Interviewer: How does a binder grip a patch where greasy side chains on strands lie beside polar loops and charged groups? That is the problem posed by this DUF2251 domain-containing protein from Sphingomonas.

The target sequence is: MPHHFAVIDIYESAIQSKGQFGVVFKRDDESAYFYLLDMHKPAGNAIIAALDVGPAISVRSDAPVRVRWSEVSSVAGLFVGDVLTAIFETHSDEPKGRFVMHEDFRLF

The starting binder, a nanobody, is: QVQLQESGGGLVQAGGSLRLSCAASGNIFSNSFMGWYRQAPGKEREFVAGIDSSGTYYADSVKGRFTISRDNAKNTVYLQMNSLKPEDTAVYYCAAFNLRGLTYYWGQGTQVTVSS

Backbone model:
Amino acid sequence: MPHHFAVIDIYESAIQSKGQFGVVFKRDDESAYFYLLDMHKPAGNAIIAALDVGPAISVRSDAPVRVRWSEVSSVAGLFVGDVLTAIFETHSDEPKGRFVMHEDFRLF
Amino acid sequence: QVQLQESGGGLVQAGGSLRLSCAASGNIFSNSFMGWYRQAPGKEREFVAGIDSSGTYYADSVKGRFTISRDNAKNTVYLQMNSLKPEDTAVYYCAAFNLRGLTYYWGQGTQVTVSS
């Protein structure tokens, strides 16, 4: 029996080993987003970047999603069915999420 | 809702030790990040140490001197602070970050003063 508060929410998260940045993948039945968080910010909105990954996820709704950090390159990756799909790069002046390009695969 | 209460702060001489405790009330998700932050007068709040299900994290300035740990039965996080220095003087805050809601919960803070 569904509750009024219940929507199927999927969460995957990873915190960089230094503890400053984190990433969260969040999916419900309407959207899927990959977020970059600055854990050093005081209370309020920790989100510093967001990428809409809905199109990349919706056609493979049964594939497991994982997120993890590449500690060598300060890059977080979103993996769909073990395939690197999107990244955040934290050492750029404008940390923005993007879908992967061929050369990104070496980062992990 | 989550309430956090710090304890264990005080005045200590340089080279000494203190152990801070943070008791959490309410429902903490098992994968929530919990951490310690500090704020010295006139400075911004800065990260000190954190713990989640994957491990522990430390700011470079405290690595090797401070140890974070968690007792899940008591719903409490600890910060063991050794080899304290005057620059460790600050108000120390416990925080819990709810990754599902992307929100922080903060304690009221406990003062740590390290005298030379």

Designer: It has to cover the nonpolar surface without stranding polar groups away from water. All structures and outcomes here are computed predictions, not measurements. Numbering runs sequentially along each chain, without an antibody scheme.

Interviewer: In the binder's CDR3, L99 grazes target S13, V24 and L37, while L102 rests on V24, Y35, L37 and I47. Binder Y104 touches target M39, P42 and A43 and hydrogen-bonds to the M39 backbone. Could L99->I + L102->D + Y104->F give a tighter hold?

Designer: No, the predicted hold is looser, with no reliable pose. Aspartate among nonpolar side chains is a plausible cause, but the three effects cannot be separated.

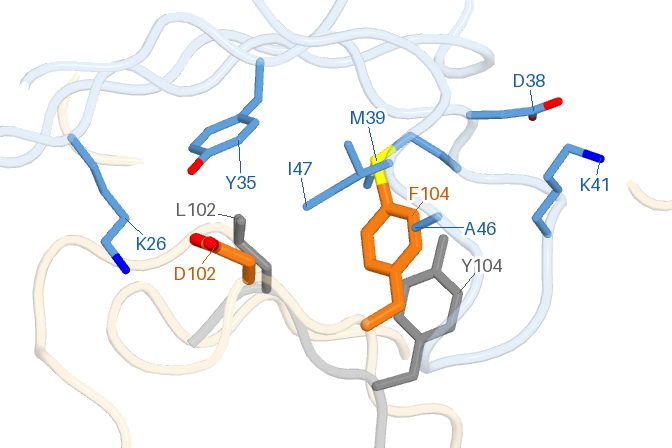
Y104->F and L102->D near target Y35, M39 and I47, with old side chains gray, new ones orange and target residues blue. The close-ups each come from a single predicted structure, whose polar contacts are dashed; a bond that most other predictions lack is treated as absent in the text.

Interviewer: Binder F97 lies against target L37, M39 and A46. If F97->L + L99->K + Y104->H were made, would binding suffer?

Designer: Yes, it is predicted to suffer, and the binder's placement is uncertain. Shrinking two aromatics and adding a charge may all fit this greasy patch poorly.

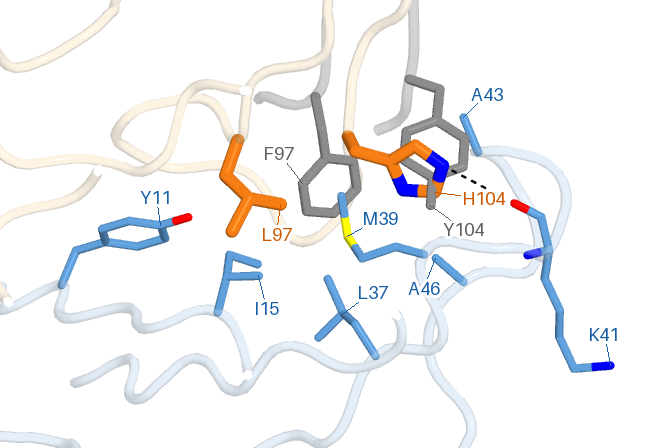
Y104->H and F97->L near target L37, M39 and A46.

Interviewer: What's the binding outcome of Y104->A alone, at the ring beside target M39 and P42?

Designer: A predicted reduction, without a dependable pose. The tyrosine's packing or hydrogen bond probably helps seat the binder.

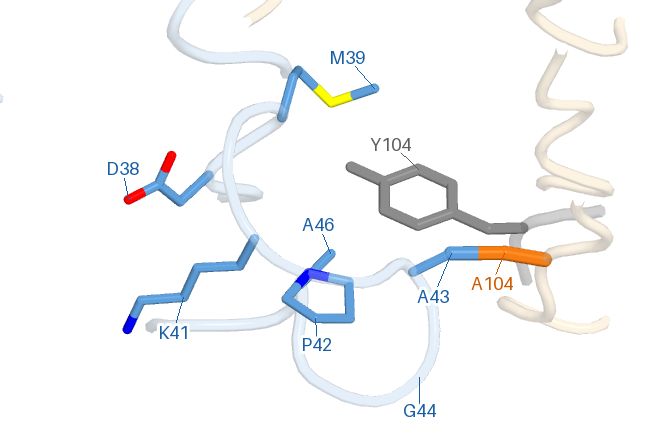
Y104->A beside target M39, P42 and A43.

Interviewer: Is F97->Y, at the ring over target L37, M39 and A46, bad news for binding?

Designer: No, it's very good news: predicted binding is far better, and this becomes the best design so far. Tyrosine keeps those contacts, reaches target N45 and hydrogen-bonds to its backbone. The hydroxyl likely adds a polar anchor without sacrificing the ring's packing.

The pose also shifts. Binder Y37 gains contact with target P42, the backbone of binder R100 bonds to target K26, and binder F47 leaves target G19.

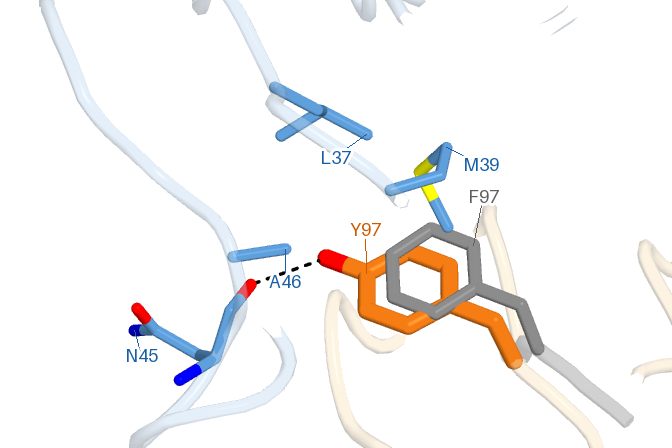
F97->Y among target L37, M39, N45 and A46.

Interviewer: Now binder F33 touches target M39, and binder L102 covers V24, Y35 and I47. Binder R100 leans on target Y11 and bonds to the D9 backbone. Would ordering F33->M + R100->G + L102->R give me a better binder?

Designer: No, a far worse one is predicted, with no settled pose. Glycine removes the side chain reaching D9 and Y11, while arginine may bury a charge where leucine fits.

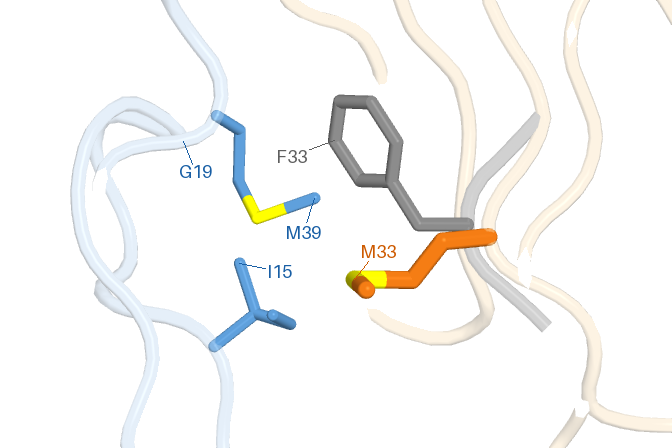
F33->M laid onto the earlier pose, near target I15, G19 and M39.

Interviewer: Binder Y104 now meets target M39, P42 and A46, sharing M39 with binder F33. Could F33->L + Y104->W tighten the hold?

Designer: No, the modelled hold stays similar, so neither is kept. Leucine touches target I15 and M39, and tryptophan retains the packing and bonds to the P42 backbone. However, binder Y97 loses target N45 and binder L102 loses V24, so gains and losses may cancel.

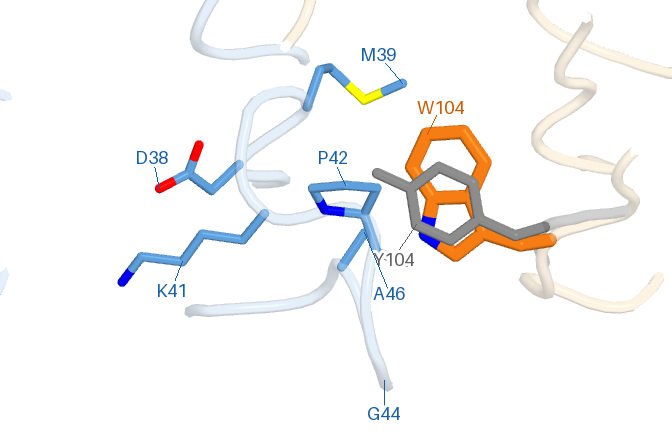
Y104->W beside target M39, P42 and A46.

Interviewer: Binder Y57, in CDR2, rests on target K18 and G19, and binder Y97 bonds to N45. With Y57->F + Y97->R, would binding suffer?

Designer: Yes, severely in the prediction, and no trustworthy pose emerges. Both hydroxyls disappear, and arginine probably replaces a flat ring poorly against target L37 and M39.

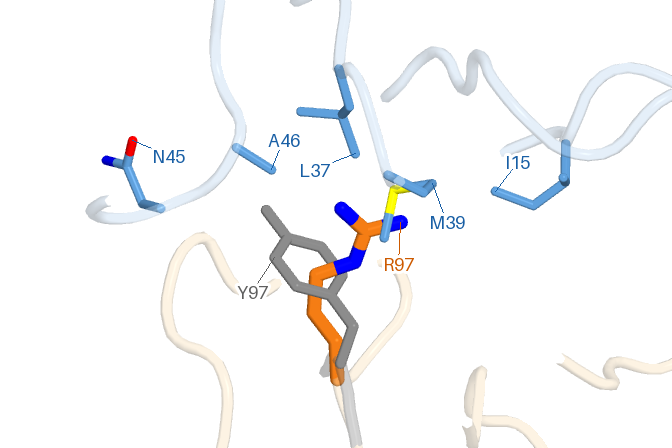
Y97->R laid onto the earlier pose, near target L37, M39 and N45.

Interviewer: What comes of Y104->I, at the contact with target M39, P42 and A46?

Designer: A large reduction in predicted binding, with the placement unresolved. Being nonpolar seems insufficient here, perhaps because a short, branched side chain cannot span what a ring covers.

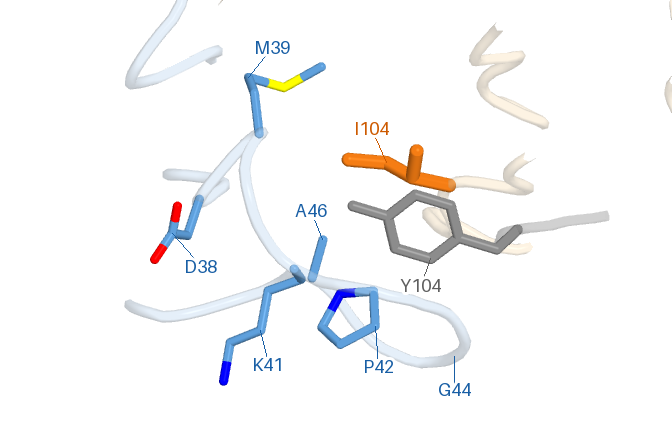
Y104->I near target M39, P42 and A46.

Interviewer: Binder D52 skims target I15, binder L99 sits on S13 and V24, and binder L102 on V24, Y35 and I47. Is D52->E + L99->W + L102->R bad news?

Designer: Yes, very bad news for predicted binding. Without a credible pose, I can only suspect crowding by tryptophan or an arginine charge in nonpolar surroundings.

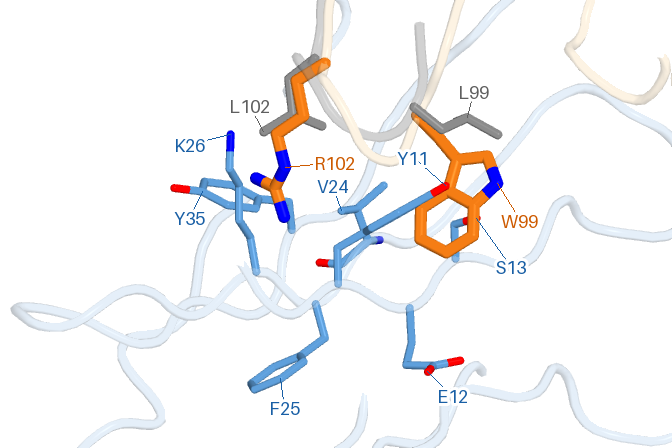
L102->R and L99->W laid onto the earlier pose, near target S13, V24 and Y35.

Interviewer: Binder F33 and Y104 both contact target M39. Would ordering F33->L + Y104->A get me a better binder?

Designer: No, this candidate is expected to be far worse, and it has no clear pose. F33->L is tolerated alongside tryptophan at 104, so the missing ring is the likely problem.

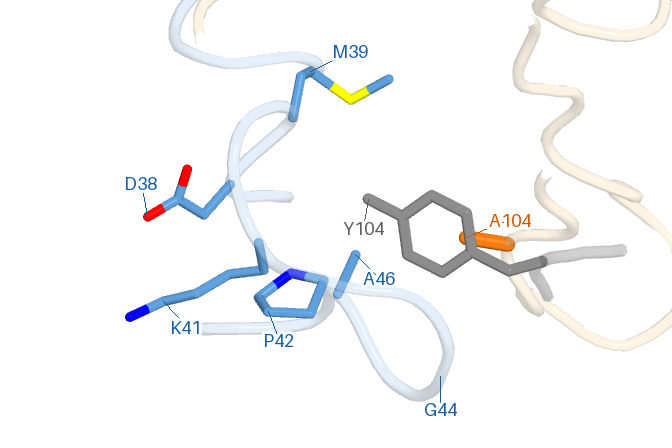
Y104->A near target M39, P42 and A46.

Interviewer: Could Y97->R alone, replacing the ring on target L37, M39, N45 and A46, strengthen the hold?

Designer: No, the computed hold is far looser and the pose uncertain. This substitution therefore does harm without Y57->F, probably by trading a fitted ring and its hydrogen bond for a flexible, charged chain.

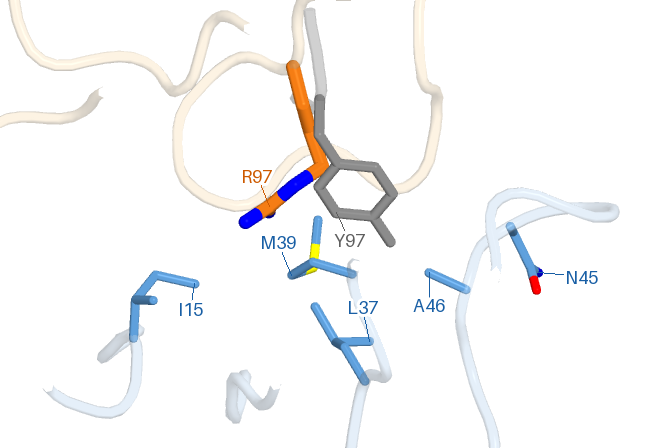
Y97->R overlaid on the earlier pose, beside target L37, N45 and A46.

Interviewer: Binder F33 and Y104 share target M39, and binder D52 brushes I15. If F33->M + D52->E + Y104->R were made, would binding suffer?

Designer: Yes, predicted binding falls sharply, leaving no dependable contacts to inspect. Losing the ring at 104 fits the earlier pattern, though the other substitutions may contribute.

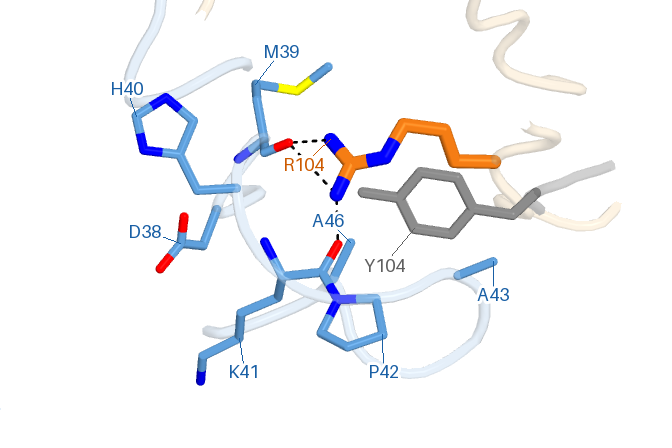
Y104->R near target M39, H40, K41 and P42.

Interviewer: Binder Y57 covers target K18 and G19, and binder L102 covers V24, Y35 and I47. What's the outcome of Y57->Q + L102->T?

Designer: A large predicted reduction in binding, with no convincing pose. Smaller, more polar side chains probably give up packing on two separate parts of the site.

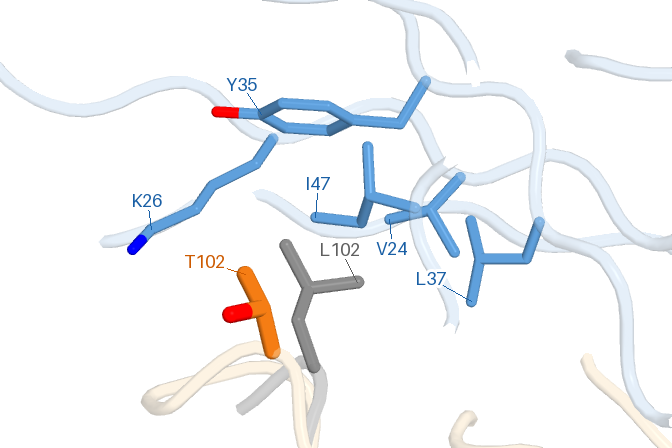
L102->T among target V24, Y35, L37 and I47.

Interviewer: Is Y57->Q + Y97->M + Y104->V bad news? Those tyrosines touch target K18, N45 and P42 respectively, among others.

Designer: Yes, predicted binding is worse. In a shifted pose, glutamine meets target S17, methionine covers V24, L37 and M39, and valine reaches only M39. Binder Y37 swaps its hydrogen bond from the target's M39 backbone to that of G19. The new packing apparently cannot replace the grip on the target loop around P42 and N45.

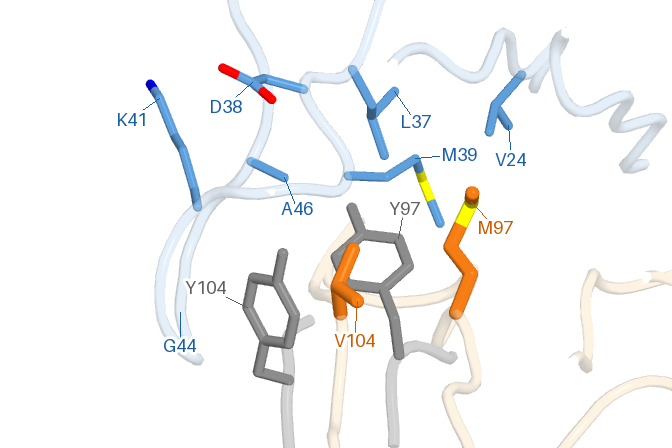
Y97->M and Y104->V near target V24, L37, M39 and A46.

Interviewer: Binder D52 hardly reaches target I15, while binder R100 engages D9, Y11 and K26. Would ordering D52->Q + R100->N give me a better binder?

Designer: No, a far worse one by prediction. Glutamine settles against target I15, and asparagine keeps Y11 and K26 but misses D9. Binder Y97 also loses target N45, and binder Y104 loses P42. Arginine's reach and charge may help position the whole of CDR3, though this pair does not isolate that.

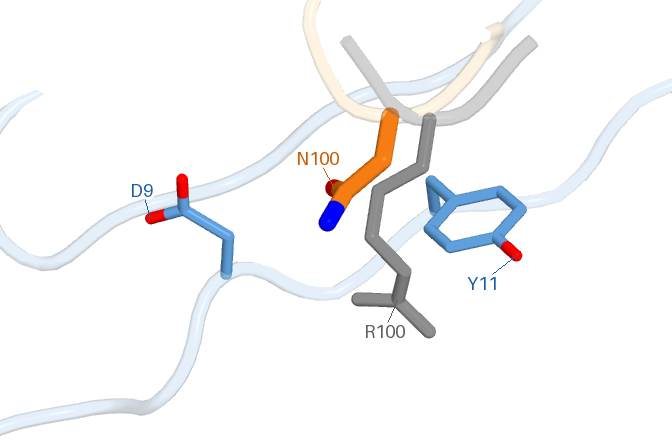
R100->N beside target D9 and Y11.

Interviewer: Could Y57->N + L102->N tighten the hold, replacing the ring on target K18 and G19 and the leucine on V24, Y35 and I47?

Designer: No, the modelled hold is far looser, and the binder moves. Its N57 bonds to the target's I15 backbone, while its N102 bonds to K26 and retains packing only on I47. Binder Y37 loses target M39's backbone bond, and binder F47 leaves H40. New hydrogen bonds seem not to repay the lost packing.

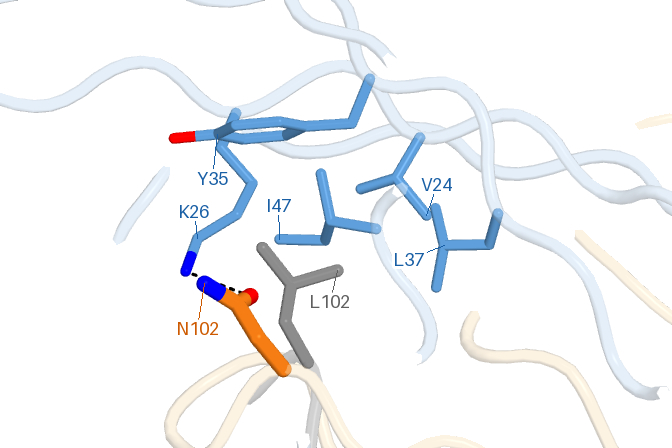
L102->N among target V24, K26, Y35 and I47.

Interviewer: With Y57->H + Y97->N, at the rings on target K18 and G19 and on L37 and M39, would binding suffer?

Designer: Yes, heavily according to the prediction, which gives no firm pose. Asparagine is probably too short and polar to cover L37 and M39 while reaching target N45. Histidine's share is unknown.

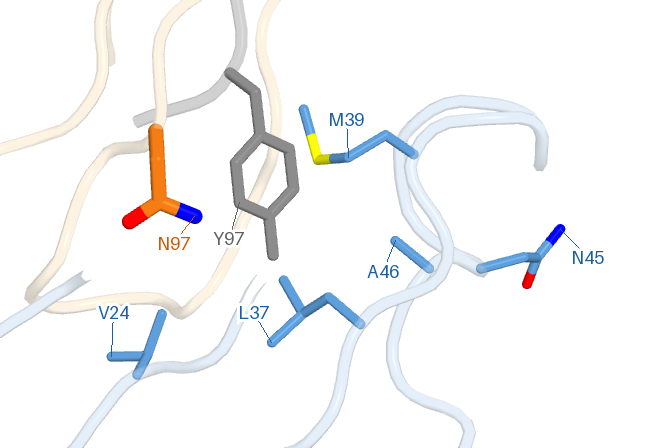
Y97->N near target L37, M39, N45 and A46.

Interviewer: Binder D52 just grazes target I15, and binder Y104 lies on M39, P42 and A46. What's the binding outcome of D52->Q + Y104->W?

Designer: A predicted improvement, making this the best design so far. Glutamine rests on target I15. Tryptophan keeps the old contacts, adds target N45 and hydrogen-bonds to the P42 backbone.

A neutral, longer side chain may suit I15, while the indole offers a broader face and a hydrogen-bond donor. Each appears earlier with another partner and no overall gain, so context seems to matter and neither earns sole credit.

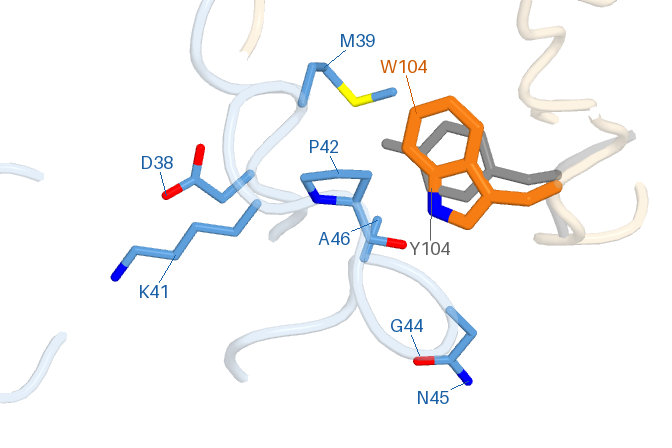
Y104->W beside target M39, P42, N45 and A46.

Interviewer: In that design, binder F33 touches target I15 and M39, binder L99 touches S13, I15 and V24, and binder G101 has no consistent contact. Is F33->L + L99->F + G101->L bad news?

Designer: No, it's good news: predicted binding improves, and all three are carried forward. Binder L33 keeps the same partners, F99 extends onto target L37 and M39, and binder L101 only brushes target K26. Fuller coverage by phenylalanine is a plausible explanation, but no candidate isolates it.

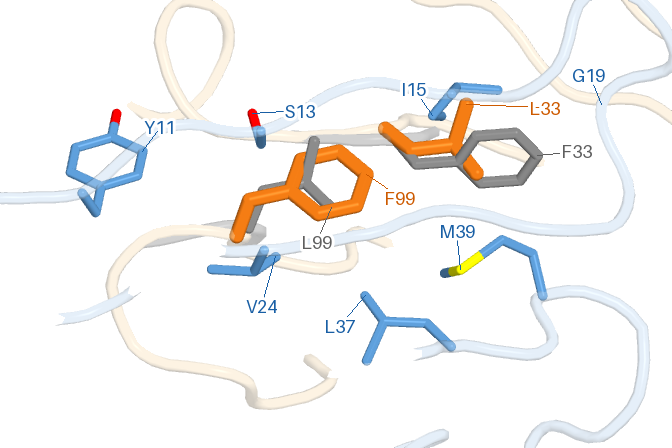
L99->F and F33->L among target I15, V24, L37 and M39.

Interviewer: Which design is best overall?

Designer: The one carrying F33->L + D52->Q + F97->Y + L99->F + G101->L + Y104->W. It is predicted to bind far better than the start, with a confidently modelled interface.

Its sequence is: QVQLQESGGGLVQAGGSLRLSCAASGNIFSNSLMGWYRQAPGKEREFVAGIQSSGTYYADSVKGRFTISRDNAKNTVYLQMNSLKPEDTAVYYCAAYNFRLLTWYWGQGTQVTVSS

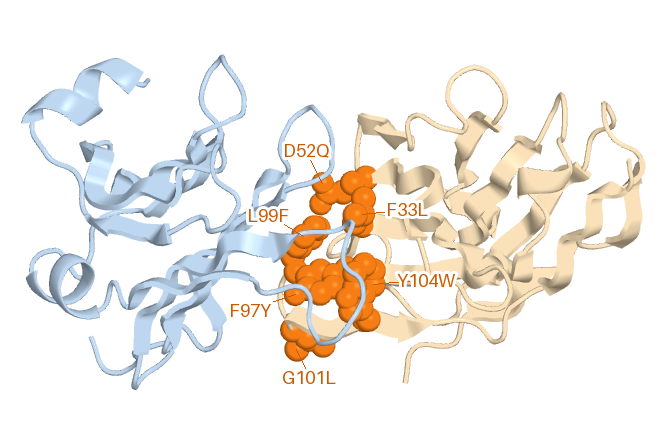
The final complex, with the target pale blue, the binder pale orange and side chains that differ from the start as orange spheres.

Interviewer: What does this target want from a binder?

Designer: The predictions favor a CDR3 that covers the nonpolar patch and hydrogen-bonds to the backbone at its edge. Tyrosine at binder 97 has the clearest support, covering target L37 and M39 while bonding to N45. Binder 104 suits a large aromatic, tyrosine or tryptophan, against target M39 and P42. The best design also puts phenylalanine at 99 over target I15, V24 and L37, leucine at 102 on V24, Y35 and I47, and arginine at 100 in a salt bridge with target D9.

Around that core, binder L33, Q52 and Y57 gather on target I15, framework Y37 bonds to the target's M39 backbone, and framework F47 rests on target H40.

The predictions argue against removing the rings at 97 and 104. Less directly, since those substitutions come in groups, they disfavor polar or charged residues at 102, shortening R100 and replacing Y57. They favor new hydrogen bonds where the nonpolar packing is preserved.